An aspartate projecting from a loop, beside a phenylalanine and a proline, marked the binding site on this SnoaL-like domain-containing protein from Sphingomonadaceae. A helix and further loops completed the surface facing the binder, a nanobody of 123 residues. Every structure and binding effect described here was a computational prediction, not a measurement.

Target sequence: MTNPAARRAHLRTLFSTLIEAYGNKDFDTFARYVHAEAEFDWPYLPIPDFPDRMVGRDAFIATSRAGMEDCDGYHHTVDRFYDMADPDTMLVEYHSGTVLRSSGKRYANKYLGILRFEGDLVVYWREYVNPLPIIEAFGLGFQNEALAEQRT

Starting nanobody: QVQLVESGGGLVQAGGSLRLSCTASGRTESLLGMAWFRQAPGKERDRVSAIMLHVDNTWYHDSVKGRFTISRDNAKNTVYLQMNSLKPEDTAVYYCAAIKGFFLSLEESYPYWGQGTQVTVSS

In silico complex, binder last:
Amino acid sequence: MTNPAARRAHLRTLFSTLIEAYGNKDFDTFARYVHAEAEFDWPYLPIPDFPDRMVGRDAFIATSRAGMEDCDGYHHTVDRFYDMADPDTMLVEYHSGTVLRSSGKRYANKYLGILRFEGDLVVYWREYVNPLPIIEAFGLGFQNEALAEQRT
Amino acid sequence: QVQLVESGGGLVQAGGSLRLSCTASGRTESLLGMAWFRQAPGKERDRVSAIMLHVDNTWYHDSVKGRFTISRDNAKNTVYLQMNSLKPEDTAVYYCAAIKGFFLSLEESYPYWGQGTQVTVSS
Repeated sequence: MTNPAARRAHLRTLFSTLIEAYGNKDFDTFARYVHAEAEFDWPYLPIPDFPDRMVGRDAFIATSRAGMEDCDGYHHTVDRFYDMADPDTMLVEYHSGTVLRSSGKRYANKYLGILRFEGDLVVYWREYVNPLPIIEAFGLGFQNEALAEQRT
Repeated sequence: QVQLVESGGGLVQAGGSLRLSCTASGRTESLLGMAWFRQAPGKERDRVSAIMLHVDNTWYHDSVKGRFTISRDNAKNTVYLQMNSLKPEDTAVYYCAAIKGFFLSLEESYPYWGQGTQVTVSS
């Protein structure tokens, strides 16, 4: 019989490995812990016309690889895990920080993740983001300038 | 650096069809999306259609839904706009544009543009 505490500890080590790999653009290591048909979603993603849900590890990695070309990676760090009654479900807080090469702008964010595992593989990952840092770092300069002027 | 080369424009009768092509070259691995814009004489430039390059996601302006289809061939770094049931109102210079960022809806977020190709629809 699997001890729930031991299962949680195992998955927490797995997640810490995969999120550090992802945040540093090590997609080969990341892929080892993600199911080929994994589902990802972002309920509050602030990006019009961009999908807030994806199915498929390879599509997610291809999008991430292209989206991170302007930096060395997001440099994710785990902050805190929470015990869930189901040891295969994970609730985790983590954060990121980087500097974008093209603009010199800082991007940092804090995340709440809800994940589900089957064996050693992520099969579901919901990520709650702070939308304001995304808009400020990746949005248009005109839009950012207009918002800054309005705050006076 | 990314360069975009459009082709496929021309003169066609109302009700006809054309297919525009846009081939990207250079450092294309960082592109997240491509779009077609059009500008008729005396009008503002409008986004006609957009496509993401790594996920199945497309967008169409209401005036072209059901008539135009955007598609991609990633092996050829090429995006297509199939334009069917063309109307005189579709007459414009059509521009291919490409984006590295996530805000495909905002014209000013597209750093790379083709030269434009004329589409003329006669009545």

Numbering runs sequentially along each chain, without an antibody scheme. The starting design served as the current lead until a mutant surpassed it.

## Mutant 1: V55P

The predicted affinity for V55P was severely compromised. Val55, in the binder's CDR2, had rested against the target's Pro51 and Met54, and the mutant could not be placed reliably on the target. Proline restricts the backbone and lacks an amide hydrogen, so it may have distorted the loop.

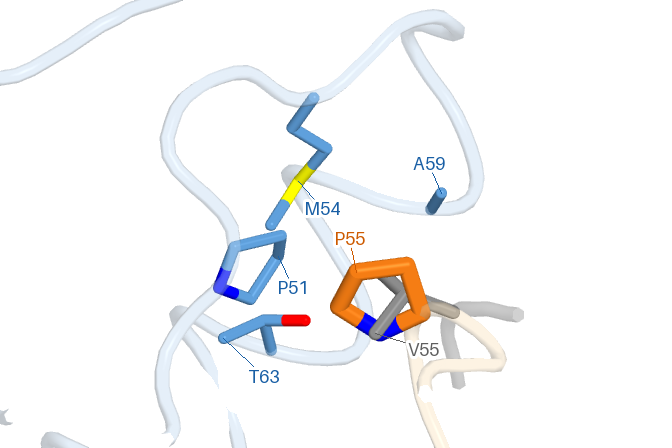
V55P is shown near the target's Pro51 and Met54, with the old side chain gray, the new one orange and target residues blue. Only one of the repeated predictions is pictured each time, with dashes for its possible hydrogen bonds; a bond that most other predictions lack is treated as absent in the text.

## Mutant 2: L32I, N57L, F103V, E108D

The predicted effect of these mutations on binding, against the current lead, was a large reduction. Leu32 in CDR1 had touched the target's Thr63 and Ala66, and Asn57 in CDR2 had hydrogen-bonded to its Asp49 backbone. In CDR3, Phe103 had met the target's Ile47, Pro48, Phe138 and Gly139, while Glu108 only grazed its Leu140. No dependable complex emerged. Leucine cannot supply asparagine's side-chain hydrogen bond, but the four changes could not be separated.

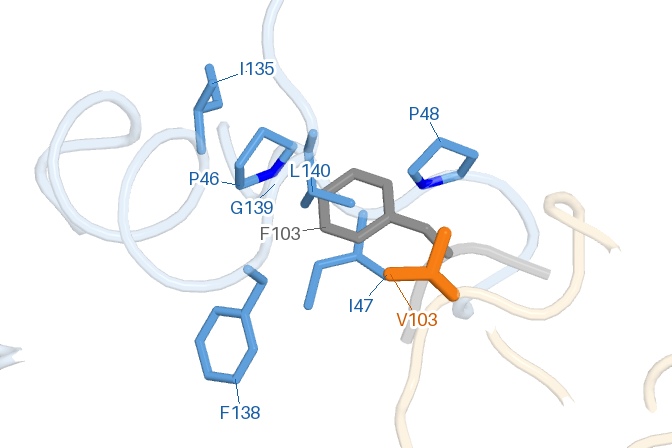
F103V is shown near the target's Ile47, Pro48, Phe138 and Leu140.

## Mutant 3: L32T, H54Q, F102W, L106R

With these mutations, the binder was predicted to grip the target less well. Thr32 lost the target's Thr63, while Gln54 kept histidine's contacts with its Ala62 and Thr63. In CDR3, Trp102 gained the target's Thr63 but lost Phe138, and Arg106 traded contact with the target's Leu140 for a hydrogen bond to its Gly139 backbone. Weaker nonpolar packing at binder positions 32 and 106 was one possible cost.

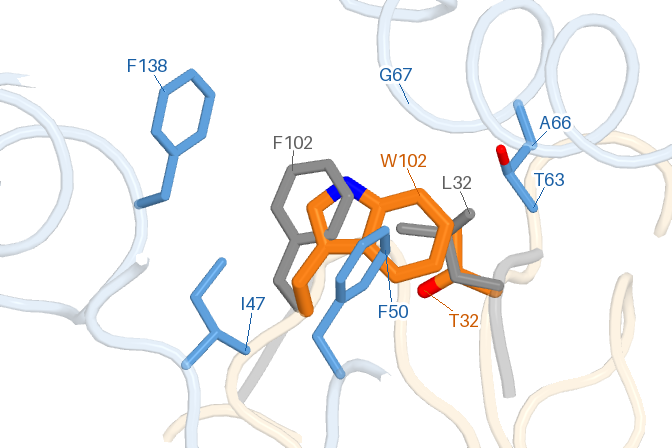
F102W and L32T are shown near the target's Phe50, Thr63, Ala66 and Gly67.

## Mutant 4: F103V

Judged against the current lead, F103V conferred improved predicted binding. Valine gave up the ring's contacts with the target's Ile47, Pro48, Phe138 and Gly139 and settled against its Leu140, while the binder's Leu32 gained the target's Phe50. A smaller hydrophobic side chain may have let the binder seat better. The mutation was carried forward, and its benefit alone suggested that mutant 2 had suffered from its other changes.

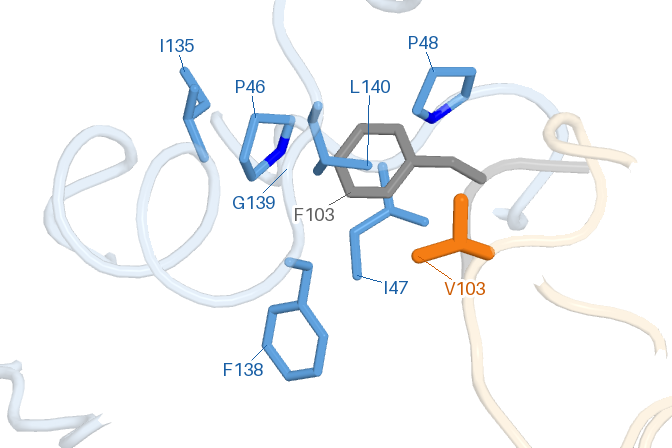
F103V is shown beside the target's Ile47, Phe138, Gly139 and Leu140.

## Mutant 5: M52N, K100V

Following M52N and K100V, the modelled complex showed greatly impaired binding. Met52 in CDR2 had covered the target's Phe50 and Pro51, and Lys100 in CDR3 had formed a salt bridge with its Glu69. The mutant had no trustworthy placement. Asparagine is a short, polar substitute on a nonpolar patch, and valine cannot pair with a carboxylate, so either could have contributed.

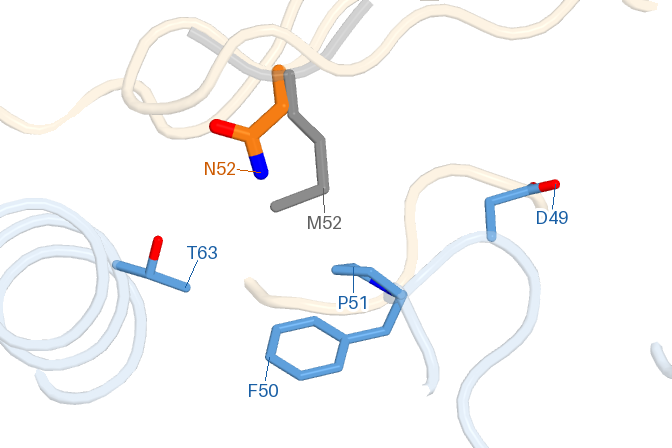
M52N is shown near the target's Phe50 and Pro51.

## Mutant 6: L31K, N57V

The binder bearing L31K and N57V was predicted to engage the target far less tightly than the current lead. CDR1 position 31 only brushed the target's Ala66, whether leucine or lysine. Val57 still touched the target's Pro51 but lost the hydrogen bond to its Asp49 backbone, making that loss the likelier cause.

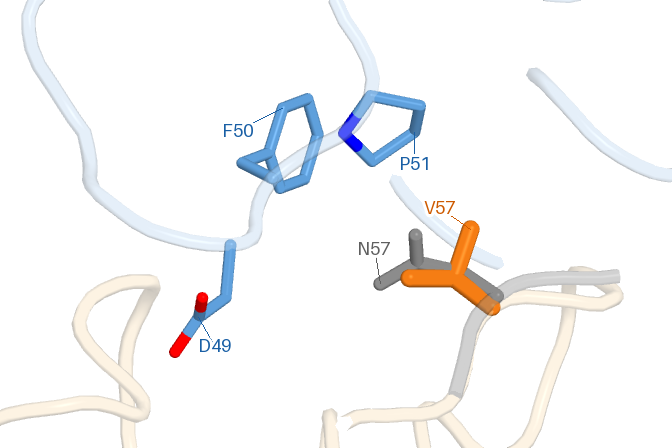
N57V is shown near the target's Asp49, Phe50 and Pro51.

## Mutant 7: L31I, I99A, G101N, V103F

Predicted affinity for this combination was badly compromised. Binder residues Ile31, Ala99 and Asn101 made no lasting target contact. Phe103 left the target's Leu140 for Ile47 and Phe138, while the binder's Leu32 lost the target's Phe50 and Thr63, and its Met52 lost Pro51. Restoring the ring probably cost something, although altered CDR3 shape could also have mattered.

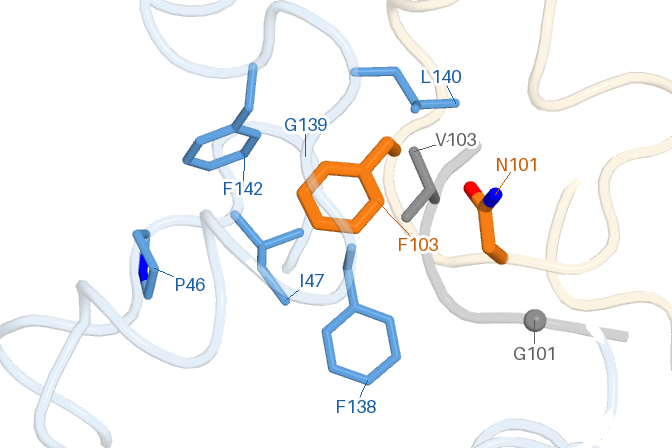
V103F and G101N are shown near the target's Ile47, Phe138 and Leu140.

## Mutant 8: S30K, N57Y

The computed effect of S30K and N57Y on binding was a steep reduction from the current lead. Ser30 in CDR1 had hydrogen-bonded to the target's Glu69, and Asn57 to its Asp49 backbone. No credible complex was obtained. Both replacements were much longer and may have spoiled these close polar contacts, even though lysine complemented glutamate in charge.

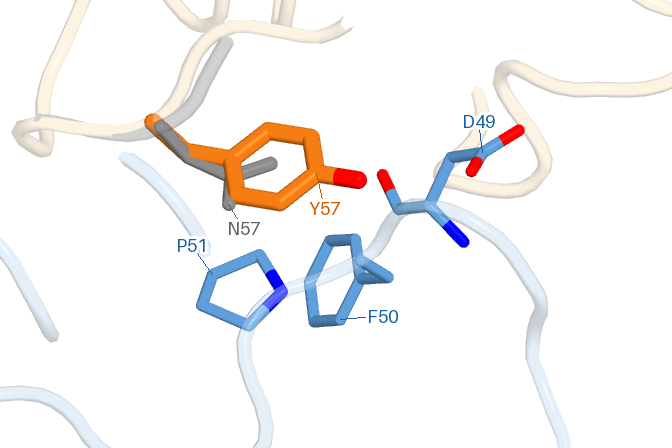
N57Y is shown near the target's Asp49, Phe50 and Pro51.

## Mutant 9: F102Y

With F102Y, the binder was expected to hold the target about as well as before. Tyrosine kept the contacts with the target's Ile47, Phe50 and Gly67 and added Phe138. Its hydroxyl formed no hydrogen bond to the target, so it apparently acted much like phenylalanine. The mutation was not retained.

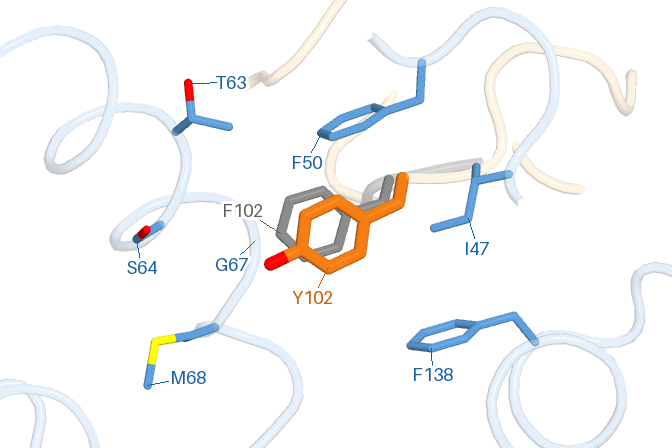
F102Y is shown among the target's Ile47, Phe50, Gly67 and Phe138.

## Mutant 10: I99V, V103F, S105D, P111A

Relative to the current lead, these CDR3 mutations conferred diminished predicted binding. Binder positions 99 and 111 stayed clear of the target. Phe103 touched the target's Ile47, Phe138 and Leu140, and Asp105 met its Pro48. Broader contact again brought no benefit: the ring may have fitted less well than valine, and the new carboxylate may have been repelled by the target's nearby Asp49.

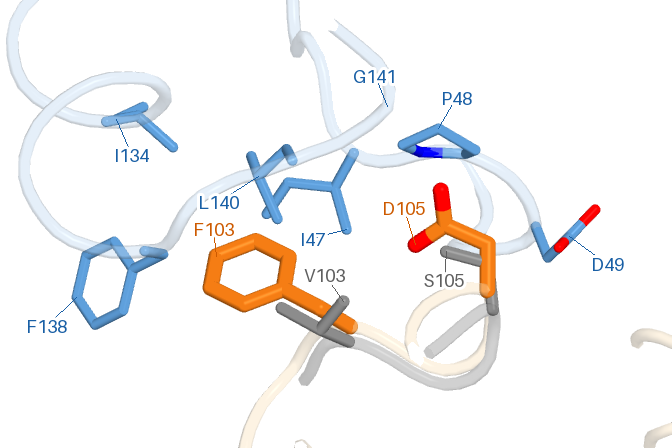
V103F and S105D are shown near the target's Pro48, Asp49, Phe138 and Leu140.

## Mutant 11: S30D, L32D, H54K, F102T

Following these mutations, predicted binding was severely impaired. The binder's Ser30 had bonded to the target's Glu69, Leu32 had met Phe50 and Thr63, His54 had touched Ala62, and Phe102 had lain against Ile47, Phe50 and Gly67. The mutant's position was uncertain. Plausible penalties included placing an acid beside glutamate and stripping hydrophobic cover from the target's Phe50.

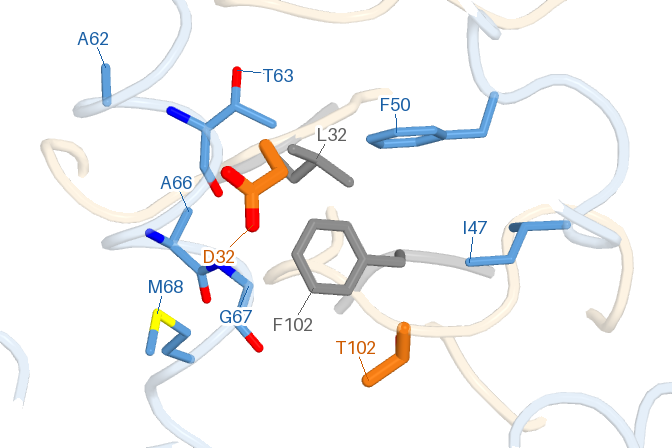
F102T and L32D are shown near the target's Phe50, Thr63 and Gly67, with the mutant laid onto the earlier design's pose.

## Mutant 12: F102W, L104M

The binder bearing F102W and L104M was predicted to engage the target far more tightly than the current lead. Trp102 kept the target's Ile47, Phe50 and Gly67, added Ser64, Tyr74 and Phe138, and hydrogen-bonded to Tyr74 and the Gly67 backbone. The binder's Gly101 also gained a main-chain hydrogen bond with the target's Ala66.

Position 104 made no persistent contact either way, so the indole, combining a broad face with a hydrogen-bond donor, was the likely contributor, though it was not tested alone. In mutant 3, among different neighbours, it had formed neither bond. Both mutations were carried forward.

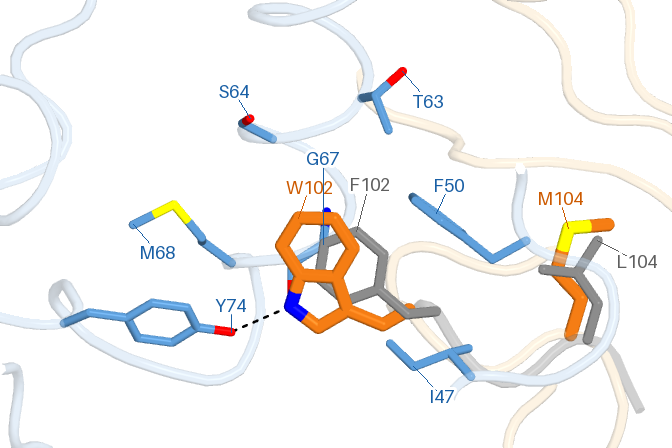
F102W and L104M are shown near the target's Phe50, Gly67 and Tyr74.

## Mutant 13: I99V, K100S, G101F, P111A

Predicted affinity for this set was improved. Phe101 replaced glycine's main-chain bond with packing against the target's Asp70, Leu100 and Phe138. The binder's Ser100 kept contact with the target's Glu69, which gained a salt bridge from Arg27 in CDR1. Val99 and Ala111 remained off the interface. The added aromatic surface plausibly helped, but its share was not isolated. All four mutations entered the current lead.

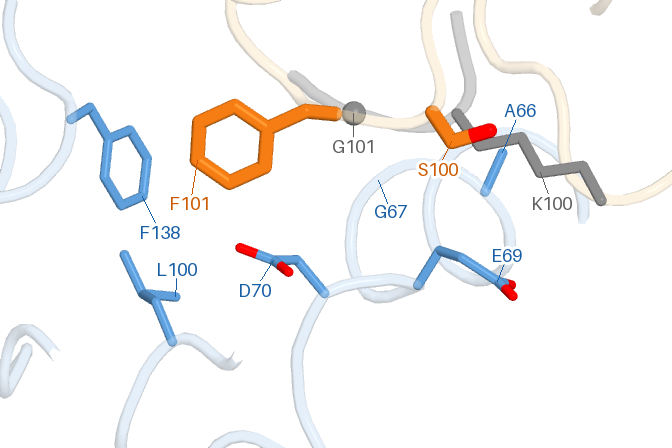
G101F and K100S are shown near the target's Glu69, Asp70, Leu100 and Phe138.

## Mutant 14: V99A, F101S, W102F, V103F

The predicted effect of these mutations, against the current lead, was a large drop in binding. Ser101 barely reached the target, and Phe102 lost the hydrogen bonds to the target's Gly67 and Tyr74. Phe103 kept the target's Phe138 but exchanged Leu140 for Ile47 and Ile134, while Ala99 touched no target residue. The result fitted a preference for Phe101, Trp102 and Val103 together, without ranking them.

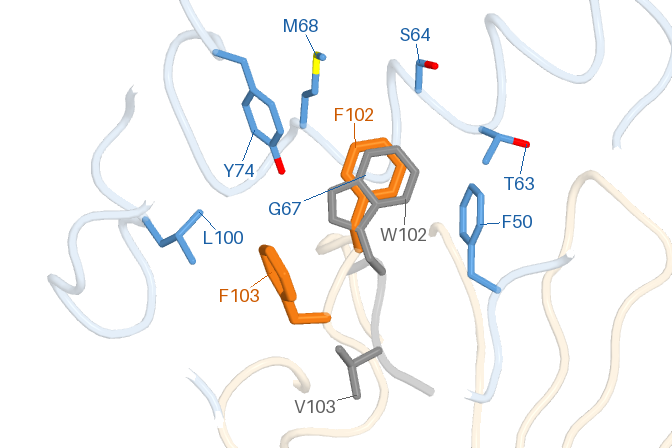
W102F and V103F are shown near the target's Phe50, Gly67 and Tyr74.

## Mutant 15: R27M, N57R, F101W, S105G

With these mutations, the modelled binder gripped the target much less well. Met27 lost the salt bridge to the target's Glu69, Arg57 lost the bond to its Asp49 backbone, and Gly105 only skimmed its Pro48. Trp101 kept the same partners as phenylalanine, so the lost polar interactions were the more evident explanation.

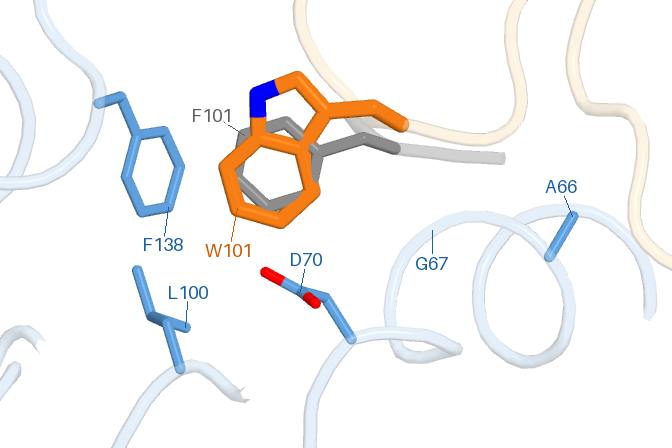
F101W is shown near the target's Asp70, Leu100 and Phe138.

## The resulting design

Mutant 13 was the best overall, carrying I99V, K100S, G101F, F102W, F103V, L104M and P111A. Its interface was modelled with confidence, and its predicted binding was far better than that of the start.

Final sequence: QVQLVESGGGLVQAGGSLRLSCTASGRTESLLGMAWFRQAPGKERDRVSAIMLHVDNTWYHDSVKGRFTISRDNAKNTVYLQMNSLKPEDTAVYYCAAVSFWVMSLEESYAYWGQGTQVTVSS

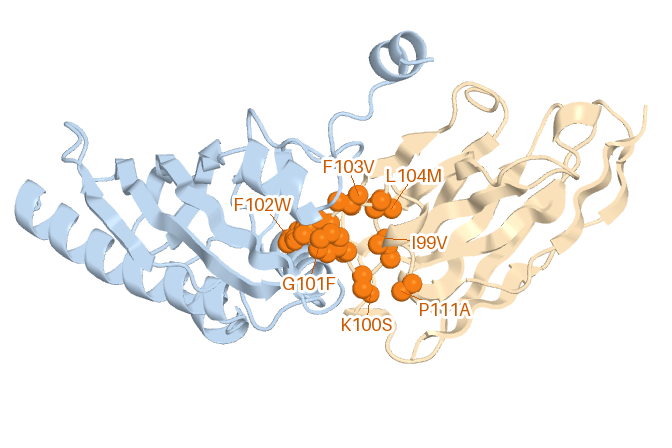
The whole final complex is shown with the target pale blue, the binder pale orange and the side chains that differ from the start as orange spheres.

The predictions favored a CDR3 with phenylalanine at 101 against the target's Leu100 and Phe138, tryptophan at 102 packing on Phe50 and bonding to Gly67 and Tyr74, and a compact valine at 103 beside Leu140. Only the valine's benefit was shown in isolation.

Around this core, they favored keeping the binder's nonpolar Leu32, Met52 and Val55, with Arg27 and Ser30 facing the target's Glu69, and Arg47, Asn57 and Trp59 meeting its Asp49. Every replacement of Asn57 accompanied a large predicted loss, although always alongside other mutations. The changes to avoid, on these predictions, were proline at binder position 55, a return to phenylalanine at 103 and, more tentatively, small polar residues on the hydrophobic patches or acids near the target's carboxylates.